Researcher: How does a nanobody grip a site where greasy side chains lie among charged ones, so that it must cover the first without stranding the second? The target is a radical SAM core domain-containing protein from Coriobacteriia, possibly a single domain of it.

The target sequence: MVVRVRYVCYPVTTLGPGERLGIWVSGCSRSCPGCMSPELRESVATDEVPVDELLGAVRSRRDRYDGVTISGGEPFDQASELAELVRGLRELTDHVLVYTGYRREELEADASRAAALEGVDVLIDGPYERGLDDGRGIRGSANQRVWRLSANAGDFDYEGAERATQSFVFDDVVFMAGLT

The starting nanobody: QVQLQESGGGLVMTGGSLRLSCAVSGRTSTLSTVAWFRQAPGKEREFVSGMFWKSGKTYSADSVKDRFTISRDKTKNTVYLQMNSLKPEDTAVYYCAAIVLFWGFDPRDPSEYDYWGQGTQVTVSS

In silico complex, binder last:
Amino acid sequence: MVVRVRYVCYPVTTLGPGERLGIWVSGCSRSCPGCMSPELRESVATDEVPVDELLGAVRSRRDRYDGVTISGGEPFDQASELAELVRGLRELTDHVLVYTGYRREELEADASRAAALEGVDVLIDGPYERGLDDGRGIRGSANQRVWRLSANAGDFDYEGAERATQSFVFDDVVFMAGLT
Amino acid sequence: QVQLQESGGGLVMTGGSLRLSCAVSGRTSTLSTVAWFRQAPGKEREFVSGMFWKSGKTYSADSVKDRFTISRDKTKNTVYLQMNSLKPEDTAVYYCAAIVLFWGFDPRDPSEYDYWGQGTQVTVSS
Repeated sequence: MVVRVRYVCYPVTTLGPGERLGIWVSGCSRSCPGCMSPELRESVATDEVPVDELLGAVRSRRDRYDGVTISGGEPFDQASELAELVRGLRELTDHVLVYTGYRREELEADASRAAALEGVDVLIDGPYERGLDDGRGIRGSANQRVWRLSANAGDFDYEGAERATQSFVFDDVVFMAGLT
Repeated sequence: QVQLQESGGGLVMTGGSLRLSCAVSGRTSTLSTVAWFRQAPGKEREFVSGMFWKSGKTYSADSVKDRFTISRDKTKNTVYLQMNSLKPEDTAVYYCAAIVLFWGFDPRDPSEYDYWGQGTQVTVSS
């Protein structure tokens, strides 16, 4: 099974508690104005990664991250692949955080998307809306909701944490992670 | 998966030159870095020289940067290590290694590397 992934970064300190392994998928069926990562709306062939290869790379760094954050384009536009990825990640970490432009209710109404929620500890749902960006916490805009789906979500202040950004430089590419 | 196979090792006199090859095969679309490491008897594996796969930009350990050059042949998916002005302390098993997917890592750290070749012996005699 092949998932479309543009960036895999470590350590990510701006999108959840602790030092995280970040996975940014590519492809998004939404056209949100002011999208924070517009380069991730479309996939390219070089984004294609076997899920087992991605899990192998994550496993090789086990014990060096506090959790995994999945963002990007839209992770739930690849629901079957996301479900397989999340199932594998549960063997590697106790904290899986996923951003989505869908609302949780929409995910639960679709069988494949509902299956991908199994094993997610924190879901940040809803479309990014620039006019509602209040500069607070690690949700992008005030209309987005933080769902603590398991006890592993812990007491991190997802809604009020101070924002930051960080740069990942690889070769001649610069990728900015976080929120301003 | 990615497979790596080194060749070109051997015995060489001090001051001599040798070129190592690393044939890279399998799924190369997710490669981020290919690098050479070496391990002398009784020592830990140490970084020698590396190349970012997409751009071809290179980086080397300070101890070898004036004597060793990493390069590649895009048509053969082969990475080379040209070693000049060889010294007895360059005697080691040389390994080719690859990183897949990850950014924001330390490409000089052998624990970051996902795939390894079997190694090729280089012996520099005085």

Modeller: It has to match shape and charge together. All structures and binding outcomes here are computed rather than measured. Numbering runs sequentially along each chain, without an antibody scheme. Each mutant is made from and compared with the working design, the best so far.

Researcher: What does Arg27Asn do? The binder's CDR1 arginine rests on target Pro50 and forms a salt bridge with Glu53.

Modeller: The ranking hardly moves, so the working design stays. Asparagine touches and hydrogen-bonds to target Glu53, which may make up for the lost bridge.

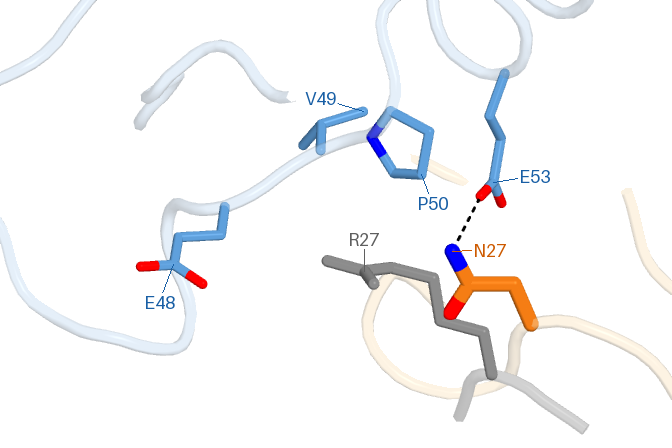
Arg27Asn near target Pro50 and Glu53, with the old side chain gray, the new one orange and target residues blue. These views use one predicted model apiece and draw its polar contacts as dashes; some don't hold up in repeat predictions, and the text doesn't count them.

Researcher: And Phe102Tyr+Tyr115His, in CDR3? Phe102 lies against target Val8, Tyr10, Leu21, Ala57 and Arg61, while the binder's Tyr115 grazes target Glu53.

Modeller: This mutant comes out about level and is not kept. Tyr102 retains those contacts and hydrogen-bonds to the backbone of target Ala57; His115 has no lasting partner. The extra hydroxyl seems tolerated.

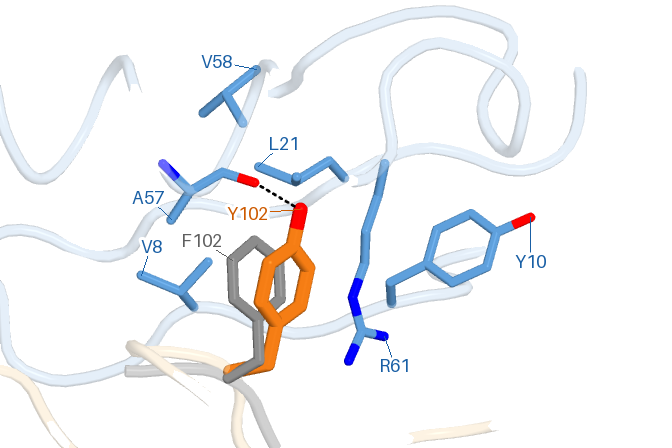
Phe102Tyr among target Val8, Tyr10, Leu21, Ala57 and Arg61.

Researcher: What about Ser55Asn+Phe102Tyr? That pairs the same ring swap with a change to a CDR2 serine that hydrogen-bonds to target Asp171.

Modeller: It ranks lower. The predicted pose is too uncertain to read contacts from. Since Tyr102 is tolerated in the previous mutant, suspicion falls on Asn55, though that swap is not isolated.

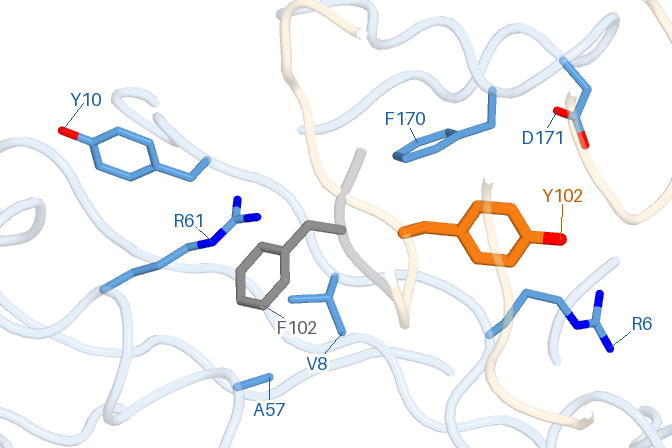
Phe102Tyr, shown with target Val8, Tyr10, Ala57 and Arg61.

Researcher: How does Phe52Leu+Val100His fare? Phe52 in CDR2 sits against target Phe170 and Asp171, and Val100 in CDR3 against target Glu53.

Modeller: It comes out behind in the prediction. Again the binder has no reliable placement, so contacts cannot tell us which swap is responsible.

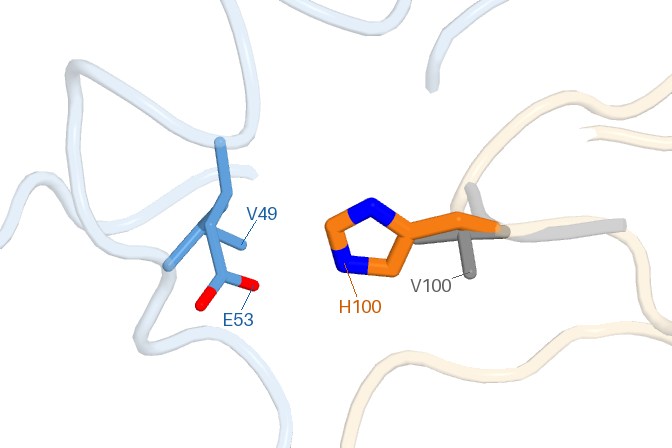
Val100His with target Val49 and Glu53.

Researcher: Take Phe102Met+Trp103Ile. Phe102 occupies the patch around target Val8 and Ala57. Trp103 touches target Tyr7, Phe170, Val173 and Phe175, and shares a backbone hydrogen bond with Val8.

Modeller: Predicted affinity rises, and this becomes the working design. Met102 keeps the ring's partners except target Tyr10. Ile103 keeps the backbone bond and target Tyr7 and Phe170, trading Val173 and Phe175 for Cys9. These nonaromatic side chains may fit the target strand better, but neither earns the credit alone.

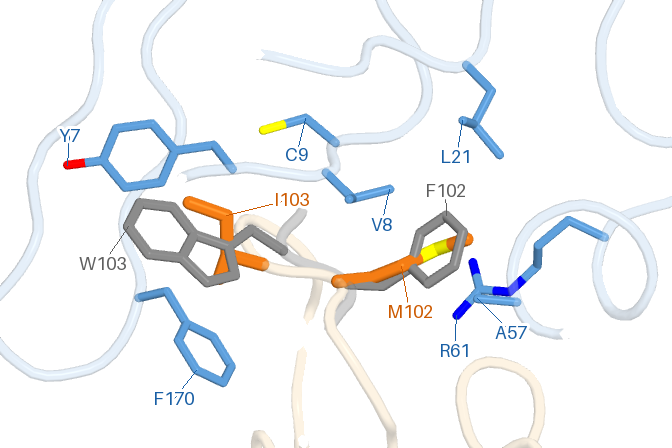
Phe102Met+Trp103Ile against target Tyr7, Val8, Cys9, Ala57 and Phe170.

Researcher: From there, what does Ser32Asp do? This CDR1 serine rests against target Phe170.

Modeller: The mutant ranks far lower. Asp32 makes no sustained contact with the target. A carboxylate is costly to strip of water and probably suits that aromatic neighbour much less than a small neutral group does.

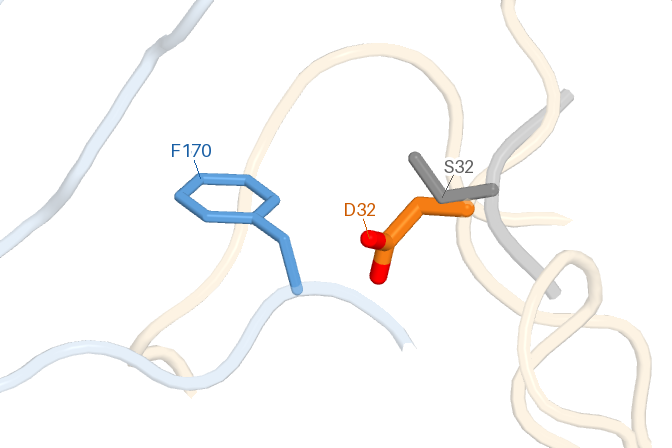
Ser32Asp with target Phe170.

Researcher: And Glu112Gln+Asp114Trp? Both CDR3 acids form salt bridges with target Arg61, and Asp114 also hydrogen-bonds to target Ser60.

Modeller: The pair is predicted to destabilize the complex. Gln112 only brushes target Tyr10 and Arg61. Trp114 settles on target Val8, Ala57 and Arg61, while the binder's Met102 loses target Leu21 and Arg61. The new packing apparently cannot repay the lost charge pairing, and may crowd the methionine.

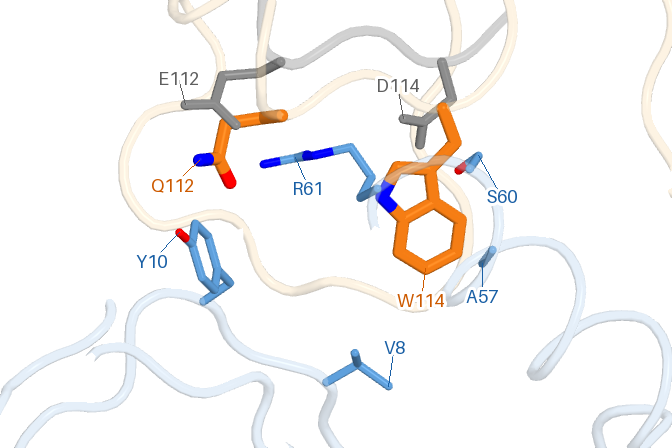
Glu112Gln+Asp114Trp near target Val8, Tyr10, Ala57, Ser60 and Arg61.

Researcher: What happens with Met102Phe+Ile103Gly? Met102 contacts target Val8, Leu21, Ala57 and Arg61; Ile103 contacts target Tyr7, Cys9 and Phe170.

Modeller: Predicted affinity falls sharply. Phe102 has the same partners as methionine, but Gly103 retains only the backbone bond, and the binder's Ser32 and Phe52 lose target Phe170. A new backbone bond from binder Gly104 to target Val169 does not rescue it. The missing side chain at 103 is the likelier cause.

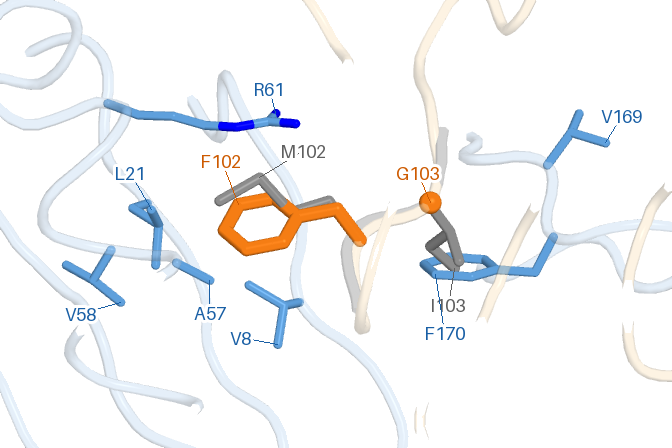
Met102Phe+Ile103Gly with target Val8, Ala57, Arg61, Val169 and Phe170.

Researcher: What of Ser55Asp, replacing the serine that hydrogen-bonds to target Asp171?

Modeller: It ranks lower. Asp55 finds no stable partner, and other binder contacts with target Phe170 and Asp171 disappear. Repulsion from the acidic loop is plausible. The earlier mutant with neutral Asn55 also falls behind, so serine's size or bonding geometry may matter too.

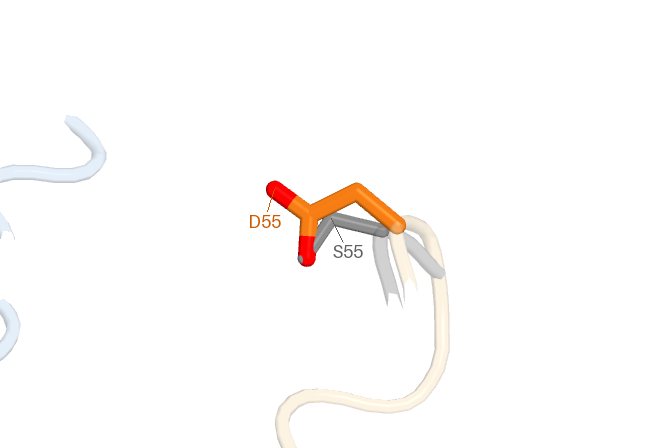
Ser55Asp, with the old binder laid onto the new pose and no target residue near enough to draw.

Researcher: Consider Lys54Arg+Leu101Trp. Lys54 in CDR2 skims target Thr46, and Leu101 in CDR3 nestles against target Val49 and Leu54.

Modeller: That comes out far behind in the prediction. Arg54 just reaches target Asp171. Trp101 keeps target Val49 but exchanges Leu54 for Glu53 and Ala57, and the binder's Ile103 loses target Tyr7. The indole may be too bulky for leucine's niche, although the arginine could contribute.

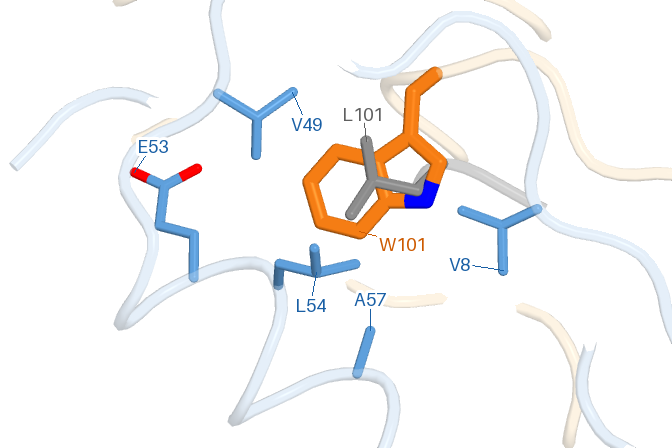
Leu101Trp among target Val49, Glu53, Leu54 and Ala57.

Researcher: And Phe52Asp+Ile103Trp? Both old residues touch target Phe170, with Phe52 also on target Asp171 and Ile103 on target Tyr7 and Cys9.

Modeller: It is predicted to destabilize the complex severely. Asp52 loses the ring's packing and puts a negative charge beside target Asp171. Trp103 keeps the backbone bond and meets target Tyr7, Phe168 and Phe170. Charge repulsion probably hurts, and giving up isoleucine may add to the cost.

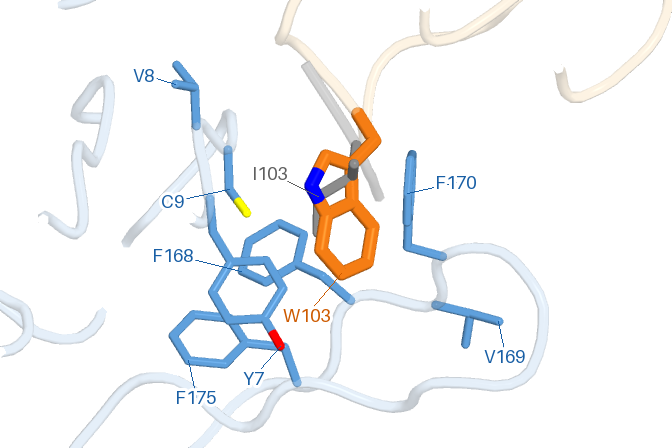
Ile103Trp with target Tyr7, Val8, Phe168 and Phe170.

Researcher: How about Leu101Glu alone, at the contact with target Val49 and Leu54?

Modeller: Predicted affinity drops steeply, and no dependable pose emerges. Any reason is therefore a guess, but a charge would be poorly accommodated between those nonpolar side chains.

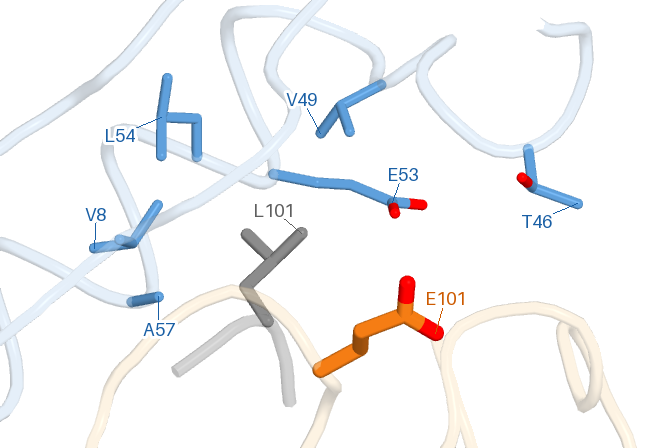
Leu101Glu with target Val8, Val49, Glu53 and Leu54.

Researcher: What does Ile103Val+Glu112Thr give? Ile103 sits on target Tyr7, Cys9 and Phe170, and Glu112 holds target Arg61 through a salt bridge and a backbone hydrogen bond.

Modeller: This mutant ranks lower. Both positions keep their backbone bonds, but Val103 no longer reaches target Tyr7 and Thr112 cannot form the salt bridge. Either loss could account for the decline.

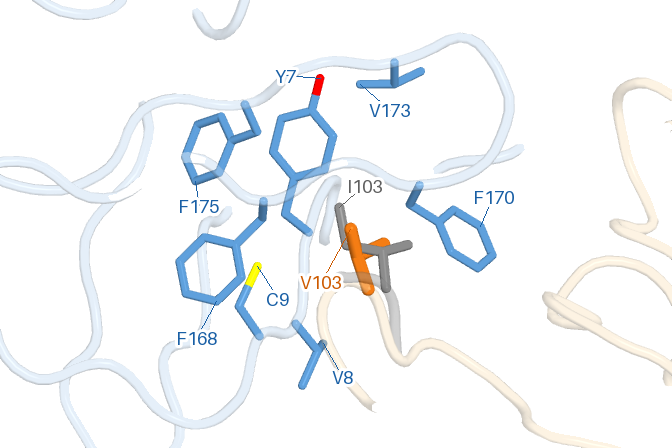
Ile103Val near target Tyr7, Val8, Cys9 and Phe170.

Researcher: And Phe52Leu+Ile103Leu, changing two binder side chains that lean on target Phe170?

Modeller: It falls far behind in the prediction. Leu52 touches target Asp171 but loses Phe170, and the binder's Lys57 loses a salt bridge to target Asp172. Leu103 keeps all of isoleucine's partners, so the lost aromatic contact is the more visible suspect.

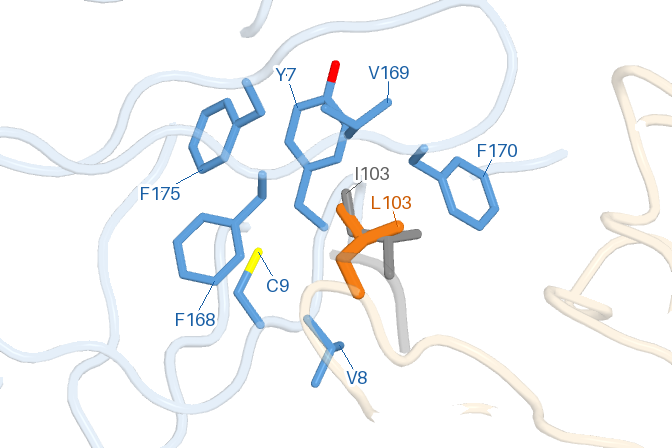
Ile103Leu near target Tyr7, Val8, Cys9 and Phe170.

Researcher: What does Phe52Leu do by itself, at the contact with target Phe170 and Asp171?

Modeller: It ranks lower, though less drastically than the pair. Leu52 again loses target Phe170, as does the binder's Ser32, suggesting that ring-to-ring packing supports this region. The comparison also implies that Leu103 adds a penalty alongside Leu52, which its own contacts do not explain.

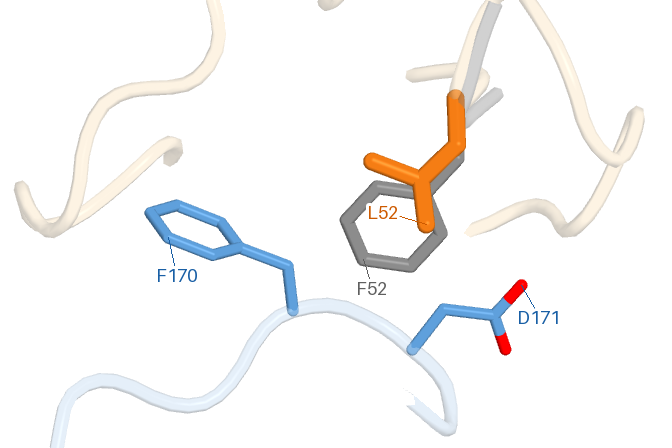
Phe52Leu with target Phe170 and Asp171.

Researcher: Consider Ser29Gly+Val100Leu. Ser29 in CDR1 has no consistent target contact, and Val100 rests on target Glu53.

Modeller: The mutant comes out ahead in the prediction and becomes the working design. Gly29 grazes target Thr46, Leu100 adds target Val49, and the binder's Leu101 gains target Val5. Target Glu53 loses its polar links to binder Arg27 and Thr30 but gains one to binder Gln1. Leucine's longer reach may improve packing, or glycine may let CDR1 adjust; the two are not separated.

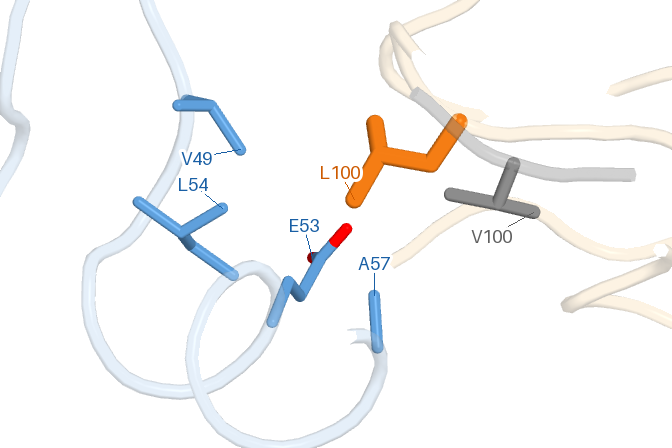
Val100Leu with target Val49, Glu53, Leu54 and Ala57.

Researcher: And Phe105Val? This CDR3 ring lies against target Phe170.

Modeller: The swap is predicted to stabilize the complex and is carried forward. Val105 contacts target Tyr10 instead, and the binder's Met102 gains that contact too. The smaller side chain probably lets the loop settle toward the tyrosine.

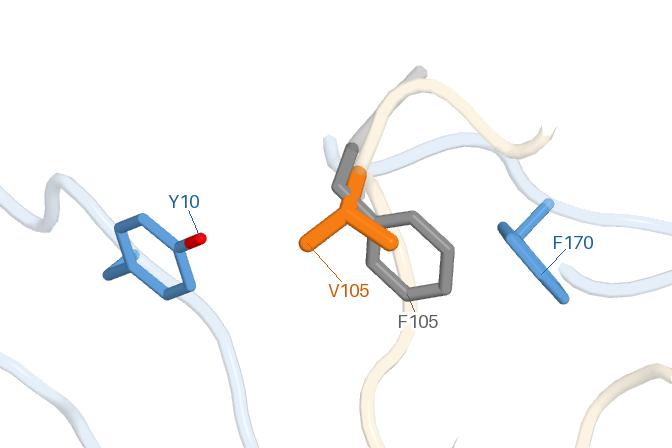
Phe105Val with target Tyr10 and Phe170.

Researcher: Which design is best overall?

Modeller: The one carrying Ser29Gly+Val100Leu+Phe102Met+Trp103Ile+Phe105Val. It ranks far higher than the start and its interface is confidently predicted, though whether it really binds is unknown.

Its sequence: QVQLQESGGGLVMTGGSLRLSCAVSGRTGTLSTVAWFRQAPGKEREFVSGMFWKSGKTYSADSVKDRFTISRDKTKNTVYLQMNSLKPEDTAVYYCAAILLMIGVDPRDPSEYDYWGQGTQVTVSS

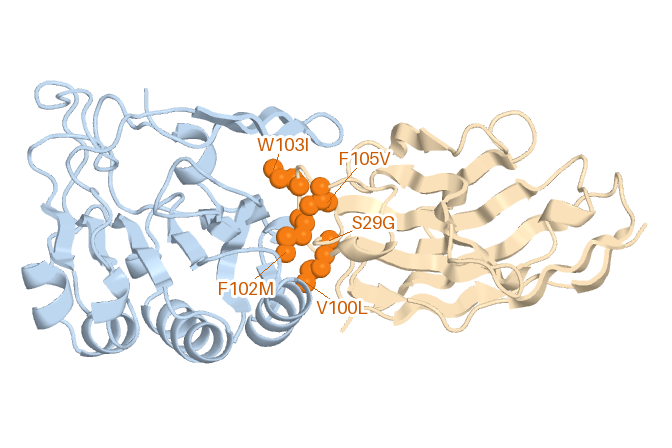
The final complex, with the target pale blue, the binder pale orange and side chains that differ from the start as orange spheres.

Researcher: So what does this target want from a binder?

Modeller: The predictions favor a CDR3 core of moderately sized nonpolar side chains. Binder Leu100 and Leu101 cover the area around target Val49, and Met102 lies between target Val8, Tyr10, Ala57 and Arg61, where rings also seem to fit. Binder Ile103 combines a backbone bond to target Val8 with packing on Tyr7, Cys9, Phe170 and Phe175. At binder position 105, valine is preferred to phenylalanine.

Around that core, they favor an aromatic Phe52 and a small neutral Ser32 against target Phe170, and Ser55 bonding to target Asp171. Opposite charges meet at the edges: binder Lys57 pairs with target Asp172, and binder Glu112 and Asp114 with target Arg61.

They argue against acids at binder positions 32, 55 and 101, and against leucine at 52. With less certainty, because the swaps come in pairs, they also discourage an acid at 52, tryptophan at 101, replacing Ile103 with glycine, valine, leucine or tryptophan, and removing the acids at 112 and 114.